Mutations in a minibinder against a GyrI-like protein

The target was the GyrI-like small molecule binding domain-containing protein from Furfurilactobacillus.

Target sequence: MKVTHRQLVTEPERQLFGLPYASQQNGSYNYAWLDWETTDKFKELETINKPLDPAKIGLLVFGAGEPVYWIGKWFRKGQKVPEGFQSIKVPESPAAVAWVNGNPDTGDLFGNLAMEAAHKDLLSHHMMTDNDWDNLAYAYERYDPSRFQPEENPTTLDYVFFVH

Starting sequence of the 92-residue minibinder: SKKQKISKAERERYLAHHLLIINILEKADKRFGFDKKNKALLKKLQDLYEELKKIPDDEEWLRKNKEAVDTADEAFFSALQFLKKKKKEMAQ

Folding the sequences together gives this model.
């Protein structure tokens, strides 16, 4: 597993339409992803408005308690969330992006090992600080269809961390 | 050396979640038709769920429940990989 691209960006103010989930005992959200793929929730999410980004999003929201994980897509602020889904507003923020290239068949690309690899790489390239990590409010996995091909090995998953 | 314990309420929370998980896997199997591997993982999880309902001893229950949690994680990941491949074939 390795980081093949890194970049500082400004994430726009927008909303995620989707559903929030609690983690399993092992920190896994695979049950939620399976439900979305089995029931075509991404297709239903897009029936009224087009998303800002075709990528599927796994968003971690950090607060005082346990983090909340959302599955969904990015939509413009002010759009109304479709029936059966929820929304969360995410502010404009600087962010650090890392593309993690690895084997999708082991599970490591979707878990803590990949997130730590991205963090370590961004830290060593001075795109994140220890303070950014310690005070992280949002982070997300971005399944960009141009880079993420789940039937291929290796493939690329984007990791995005909000910074200060 | 210390006996591990689990409350009746905690057992019920785990069992409710295992049933939710099983229902998701059954829906995926019904819609896409699991291969031999994924059917076997689903069956293993169903059997573990039924066993958990019958175990009175807390330490034995907790060991079996860990096996159920680990089996569920493997089953979901395997099913997701199967669905990715199946959806690609169906798009042909």
């Amino acid at each position: 597993m390795k980081v093949t691209h890194r970049q500082l960006v400004t994430e726009p103010e927008r909303q995620l339409f989707g559903l929030p989930y609690a983690s399993q005992q092992n920190g896994s959200y695979n049950y939620a992803w399976l439900d979305w793929e089995t029931t075509d929730k991404f297709k239903e999410l897009e029936t009224i408005n087009k998303p800002l980004d075709p990528a599927k999003i796994g968003l971690l929201v950090f607060g005082a308690g346990e983090p909340v994980y959302w599955i969904g897509k990015w939509f413009r602020k002010g759009q109304k969330v479709p029936e059966g889904f929820q929304s969360i507003k995410v502010p404009e923020s600087p962010a650090a992006v890392a593309w993690v290239n690895g084997n999708p068949d082991t599970g490591d690309l979707f878990g803590n090992l990949a997130m730590e690899a991205a963090h370590k790489d961004l830290l060593s390239h001075h795109m994140m600080t220890d303070n950014d990590w310690d005070n992280l409010a949002y982070a997300y996995e971005r399944y960009d269809p141009s880079r993420f091909q789940p039937e291929e090995n290796p493939t690329t998953l984007d990791y995005v961390f909000f910074v200060h | 050396s210390k006996k591990q314990k689990i409350s009746k309420a905690e057992r019920e929370r785990y069992l409710a979640h295992h049933l939710l998980i099983i229902n998701i896997l059954e829906k995926a199997d019904k819609r896409f038709g699991f291969d031999k591997k994924n059917k076997a993982l689903l069956k293993k999880l169903q059997d573990l769920y039924e066993e958990l309902k019958k175990i009175p001893d807390d330490e034995e229950w907790l060991r079996k429940n860990k096996e159920a949690v680990d089996t569920a994680d493997e089953a979901f990941f395997s099913a997701l990989q199967f669905l990715k491949k199946k959806k690609k074939e169906m798009a042909q």

All structures were computed, and each outcome came from comparing the scores of predicted interfaces, not from measurement.

1. The first variant changed isoleucine 21 to threonine in helix 1 of the binder, where the isoleucine only grazed the target's Gln24. It scored far above the starting design and became the reference, the design on which further mutations were made and judged. Thr21 rested against target Tyr31. Elsewhere in the binder, Ala28 gained contact with target Leu34 and Gln81 formed a hydrogen bond to target Asp105, while His17 lost its hydrogen bond to target Gln24. Threonine is branched like isoleucine but smaller and more polar, and it may have let the helix settle better against the target.

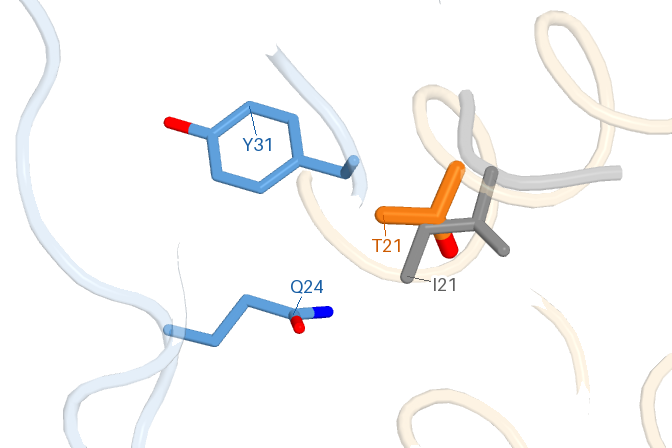
Isoleucine 21 to threonine, with the old side chain in gray, the new one in orange, and target Gln24 and Tyr31 in blue. Only one of the repeated predictions is pictured each time, with dashes for its possible hydrogen bonds; the text counts only contacts that most of the models share.

2. Histidine 17 to phenylalanine replaced a helix 1 residue that lay against the target's Gln24 and Tyr31. This variant scored far below the reference and was dropped. Phe17 kept only the Gln24 contact. Binder Leu20 now touched Tyr31, but Thr21 no longer did, Ala28 left target Leu34, and Asp73 lost its hydrogen bond to target Ser28. The wholly nonpolar ring may have fitted poorly in this setting and disturbed the seating of the binder well beyond position 17.

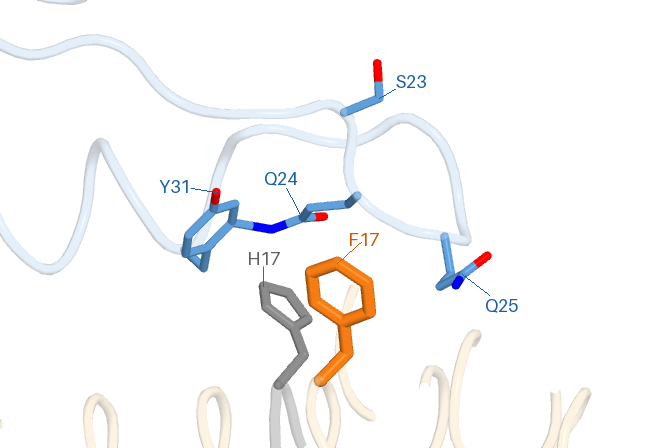
Histidine 17 to phenylalanine, shown with target Ser23, Gln24, Gln25 and Tyr31.

3. Histidine 17 to arginine was combined with leucine 83 to tryptophan. In the reference, His17 touched target Gln24 and Tyr31, and Leu83, in helix 3, touched target Leu34 and Glu37. The pair scored far below the reference, which stayed unchanged. Neither new side chain could be placed reliably, so no contacts were available to explain the result. Both are larger than the residues they replaced, which made crowding plausible, but the effect could not be assigned to either one.

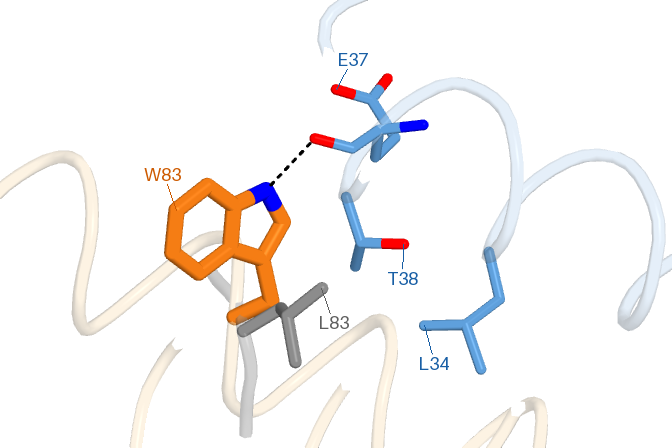
Leucine 83 to tryptophan, shown with target Leu34, Glu37 and Thr38.

4. Leucine 80 to threonine altered a helix 3 residue nestled against Asn30, Trp33 and Leu34 on a target helix. The variant scored below the reference and was not kept. Thr80 made only a marginal contact with Leu34, and binder Ala28 lost touch with that residue. New contacts elsewhere, including a salt bridge from binder Lys87 to target Asp40, did not make up the difference. Threonine was probably too short and too polar to cover the hydrophobic surface offered by the tryptophan and leucine.

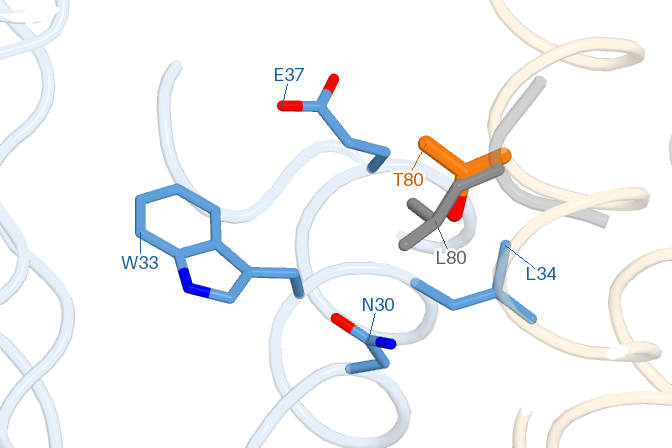
Leucine 80 to threonine, shown with target Asn30, Trp33, Leu34 and Glu37.

5. This variant carried arginine 13 to lysine in helix 1 and phenylalanine 76 to serine in helix 3. Arg13 had no consistent contact with the target, whereas Phe76 lay against target Asn30, Tyr31 and Leu34. The variant scored above the reference, and both mutations were carried forward. Lys13 also stayed out of the interface, and Ser76 retained Asn30 and Tyr31 but not Leu34. Binder Leu20 took over from Thr21 against Tyr31, and Ala28 lost Leu34. Target Asn30 gained a hydrogen bond from binder Asp73 and a contact with binder Phe77. A small polar residue at 76 may have let its neighbors approach Asn30, although neither mutation was tested alone.

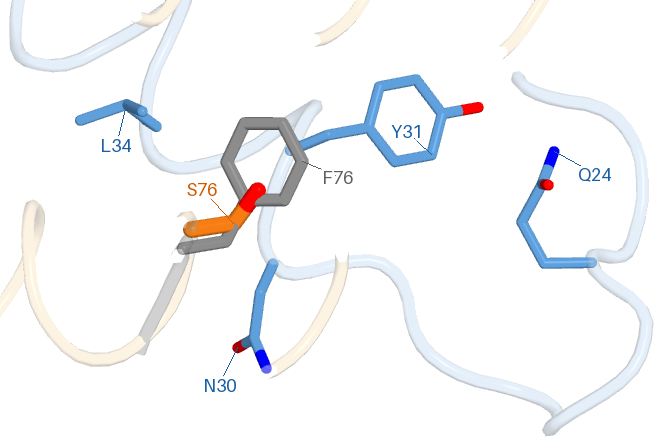
Phenylalanine 76 to serine, shown with target Gln24, Asn30, Tyr31 and Leu34.

6. Tyrosine 14 to alanine and alanine 28 to leucine were made together in helix 1. Tyr14 had touched and hydrogen-bonded to Gln25 in a target loop, and Ala28 had sat against target Thr38. The result scored far below the reference and was set aside. Ala14 had no lasting contact, while Leu28 reached target Leu34 as well as Thr38. Binder Lys27 lost its contact with Thr38, Arg31 lost its hydrogen bond to that residue's backbone, and His17 stopped resting on target Gln24. Removing the tyrosine may have loosened one end of the helix, or the bulkier leucine may have pushed the other end away, or both.

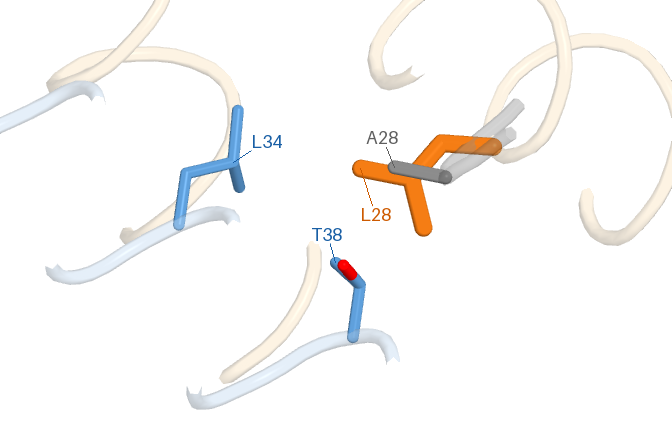
Alanine 28 to leucine, shown with target Leu34 and Thr38.

7. Lysine 87 to arginine changed a helix 3 residue that formed a salt bridge with target Glu37 and a hydrogen bond to its backbone. The variant scored about level with the reference, so lysine stayed. Arg87 preserved the backbone hydrogen bond and made its salt bridge with target Asp40 instead, and binder His17 gained a hydrogen bond to target Tyr31. Either long, positively charged side chain appeared to suit this acidic patch.

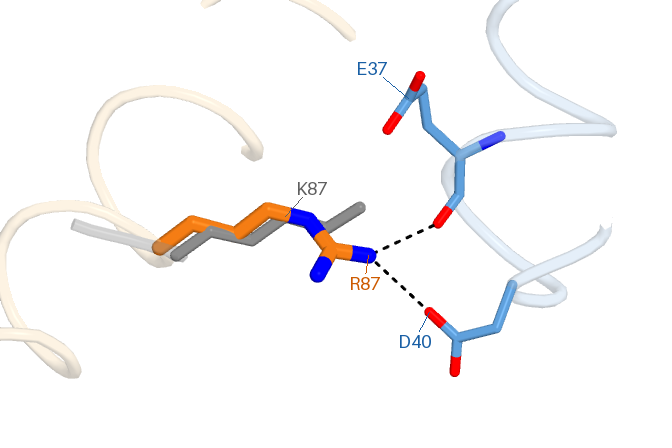
Lysine 87 to arginine, shown with target Glu37 and Asp40.

8. Isoleucine 24 to glutamine and phenylalanine 32 to asparagine put amides in place of hydrophobic side chains on helix 1. Ile24 had pressed against target Leu34 and Asp35, and Phe32 against target Thr38. Together they scored far below the reference, and neither was retained. Gln24 merely brushed target Tyr31, Leu34 and Asp35, and Asn32 had no stable partner. Amides are costly to bury unless they find hydrogen bonds, so the likely cause was nonpolar packing lost without compensation. The share of each mutation remained unknown.

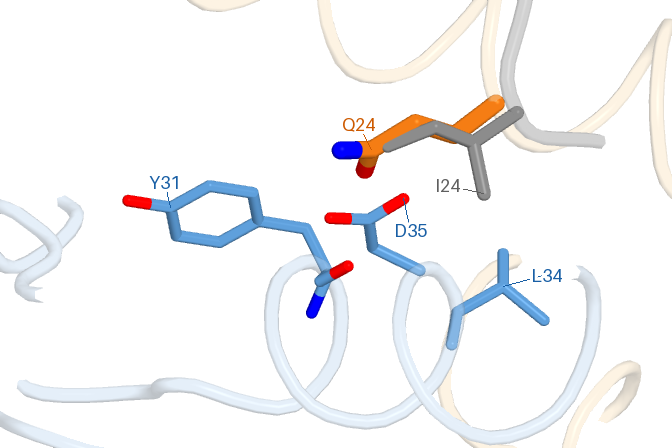
Isoleucine 24 to glutamine, shown with target Tyr31, Leu34 and Asp35.

9. Arginine 31 to asparagine, in helix 1, was paired with lysine 87 to asparagine, in helix 3. Arg31 had formed a salt bridge with target Asp40 and a hydrogen bond to the backbone of target Thr38, and Lys87 had made both kinds of interaction with target Glu37. This variant scored below the reference and was discarded. Asn31 scarcely reached Thr38, Asn87 made no consistent contact, and binder Leu83 also lost Thr38. A new hydrogen bond from binder His17 to target Tyr31 did not offset this. Short, neutral side chains presumably lacked both the reach and the charge to engage the acidic patch.

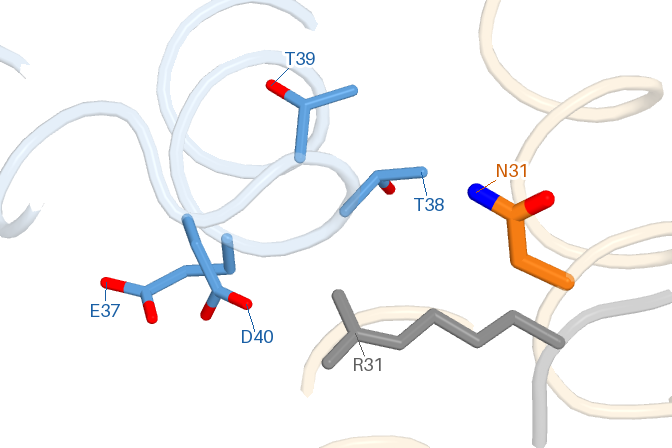
Arginine 31 to asparagine, shown with target Glu37, Thr38, Thr39 and Asp40.

10. Histidine 17 to leucine came with leucine 80 to serine. His17 had hydrogen-bonded to target Gln24 and touched both it and Tyr31, while Leu80 had covered target Asn30, Trp33, Leu34 and Glu37. The score fell below that of the reference, which was kept. Leu17 held the same neighbors without the hydrogen bond, but Ser80 only skimmed Leu34 and Glu37. Binder Asn65 and Val69 gained contacts with target Gln25, and Thr21 regained Tyr31. Lost packing at 80 would agree with variant 4, though a contribution from position 17 could not be excluded.

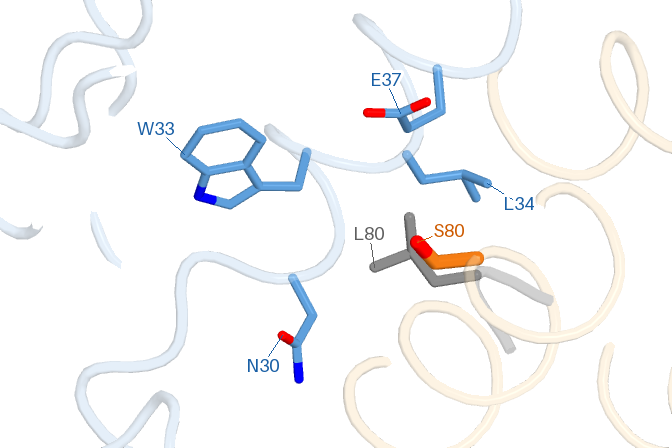
Leucine 80 to serine, shown with target Asn30, Trp33, Leu34 and Glu37.

11. Leucine 83 to valine and lysine 84 to arginine changed adjacent residues in helix 3. Leu83 had touched target Glu37 and Thr38. Lys84 had formed a salt bridge with target Asp105 and lain against target Pro150, hydrogen-bonding to its backbone. Scoring above the reference, this variant replaced it. Val83 met target Leu34 and Glu37, and Arg84 lay against target Phe148 and Pro150. Binder Lys85 took over the Asp105 salt bridge and also touched Pro150, Gln81 added a hydrogen bond to the backbone of target Pro104, and Leu80 lost target Asn30. The gain may have come from helix 3 engaging the target's loops more broadly, and it belonged to the two mutations jointly.

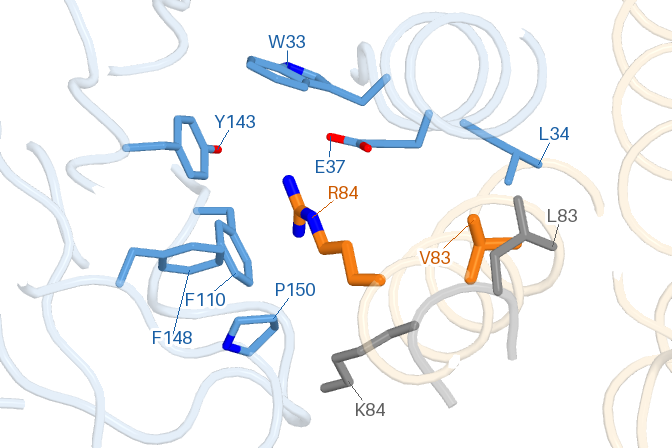
Leucine 83 to valine and lysine 84 to arginine, shown with target Trp33, Leu34, Glu37, Phe110, Tyr143, Phe148 and Pro150.

12. The next variant combined histidine 17 to methionine with glutamine 81 to methionine. His17 had a hydrogen bond to target Gln24 and a contact with target Tyr31, and Gln81, in helix 3, had hydrogen bonds to target Asp105 and the backbone of Pro104. The score was essentially unchanged, and the reference stood. Met17 touched Gln24 and Tyr31, while Met81 settled against target Pro104, Phe110 and Pro150. Packing by the flexible methionines may have balanced the lost hydrogen bonds, although opposing effects at the two sites were also possible.

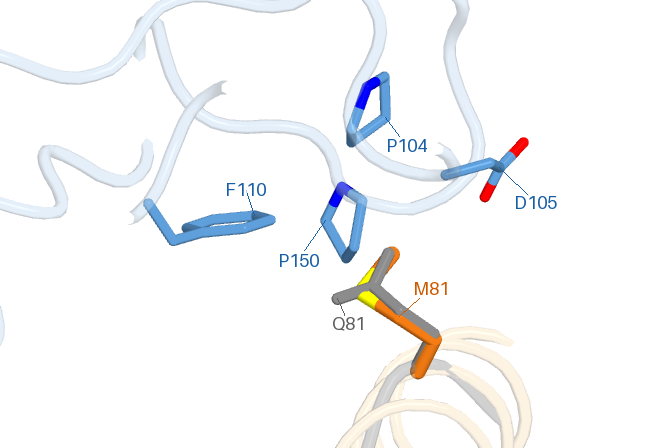
Glutamine 81 to methionine, shown with target Pro104, Asp105, Phe110 and Pro150.

13. Glutamine 81 to lysine was tested alone, replacing the amide that hydrogen-bonded to target Pro104 and Asp105. It scored on a par with the reference and was not adopted. Lys81 bonded to the backbone of Asp105, while binder Lys85 lost its salt bridge with that aspartate and its contacts with target Pro150 and Glu151. A second positive charge near Asp105 seemed to displace the first instead of adding to it.

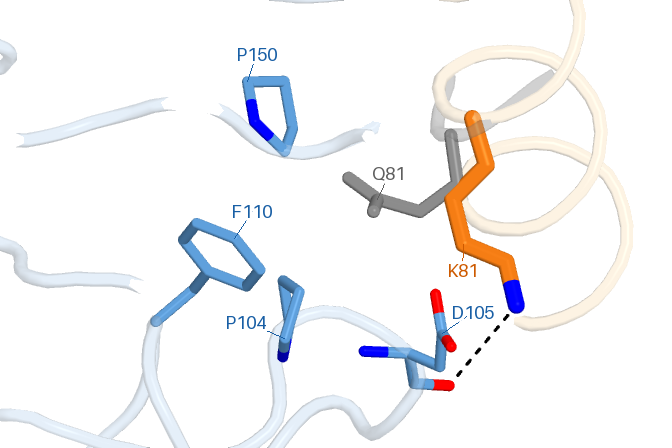
Glutamine 81 to lysine, shown with target Pro104, Asp105, Phe110 and Pro150.

14. Histidine 17 to tyrosine was joined by arginine 84 to valine. His17 had engaged target Gln24 and Tyr31, and Arg84 had rested on target Phe148 and Pro150. The variant scored neither clearly above nor below the reference, which remained in place. Tyr17 touched both of the histidine's partners without the hydrogen bond. Val84 contacted target Glu37 instead of the loop, and binder Lys85 lost target Asp105, Pro150 and Glu151. The contacts did not explain why these losses cost so little. The result also cautioned against reading variant 2 as a general rule against larger rings at 17.

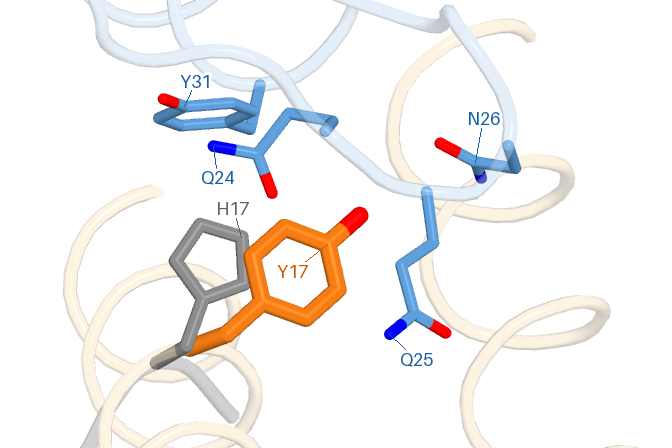
Histidine 17 to tyrosine, shown with target Gln24, Gln25, Asn26 and Tyr31.

15. Tyrosine 14 to arginine was made together with glutamine 81 to methionine. Tyr14 had leaned on target Gln25, and Gln81 had hydrogen-bonded to target Pro104 and Asp105. This pair scored about the same as the reference and was not carried forward. Arg14 maintained the Gln25 contact, and Met81 again lay against target Pro104, Phe110 and Pro150. Set beside variant 6, this suggested that reaching Gln25 mattered more at position 14 than having an aromatic ring, though neither variant isolated that position.

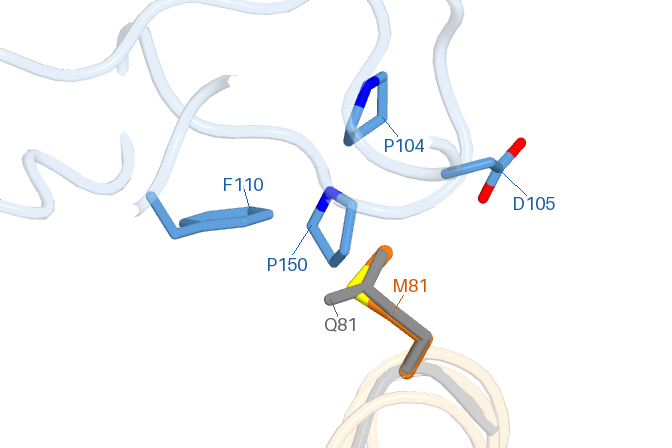
Glutamine 81 to methionine, drawn among target Pro104, Asp105, Phe110 and Pro150.

The best design overall was variant 11, which scored far above the start and had a confidently predicted interface. It carried arginine 13 to lysine, isoleucine 21 to threonine, phenylalanine 76 to serine, leucine 83 to valine and lysine 84 to arginine.

Final sequence: SKKQKISKAEREKYLAHHLLTINILEKADKRFGFDKKNKALLKKLQDLYEELKKIPDDEEWLRKNKEAVDTADEASFSALQFVRKKKKEMAQ

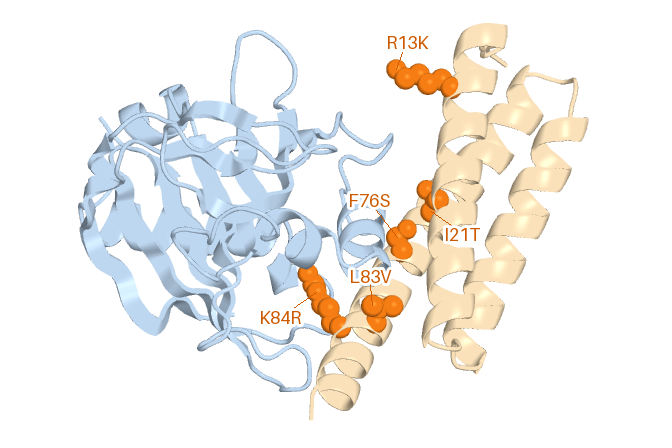
The whole final complex, with the target in pale blue, the binder in pale orange and the side chains that differ from the start as orange spheres.

The predictions favored a binder whose helices 1 and 3 laid nonpolar side chains along the target helix from Asn30 to Thr38. Binder Leu80, against target Trp33 and Leu34, was the clearest case, with joint evidence for Ile24 and Phe32. Near target Tyr31, smaller polar residues were favored: threonine at binder position 21 and, in a paired change, serine at 76. Long, positive side chains at 31 and 87 suited the target's Glu37 and Asp40. Valine at 83 with arginine at 84 was also favored, in a design where binder Phe77, Gln81, Arg84 and Lys85 met the target loops around Asp105 and Pro150.

Binder position 81 accepted polar, charged and nonpolar side chains, and paired changes suggested some latitude at 14, 17 and 84. The predictions disfavored short polar residues at 80, amides at 24 and 32 together, and removal of the charges at both 31 and 87. They also went against phenylalanine at 17, arginine at 17 with tryptophan at 83, and alanine at 14 with leucine at 28.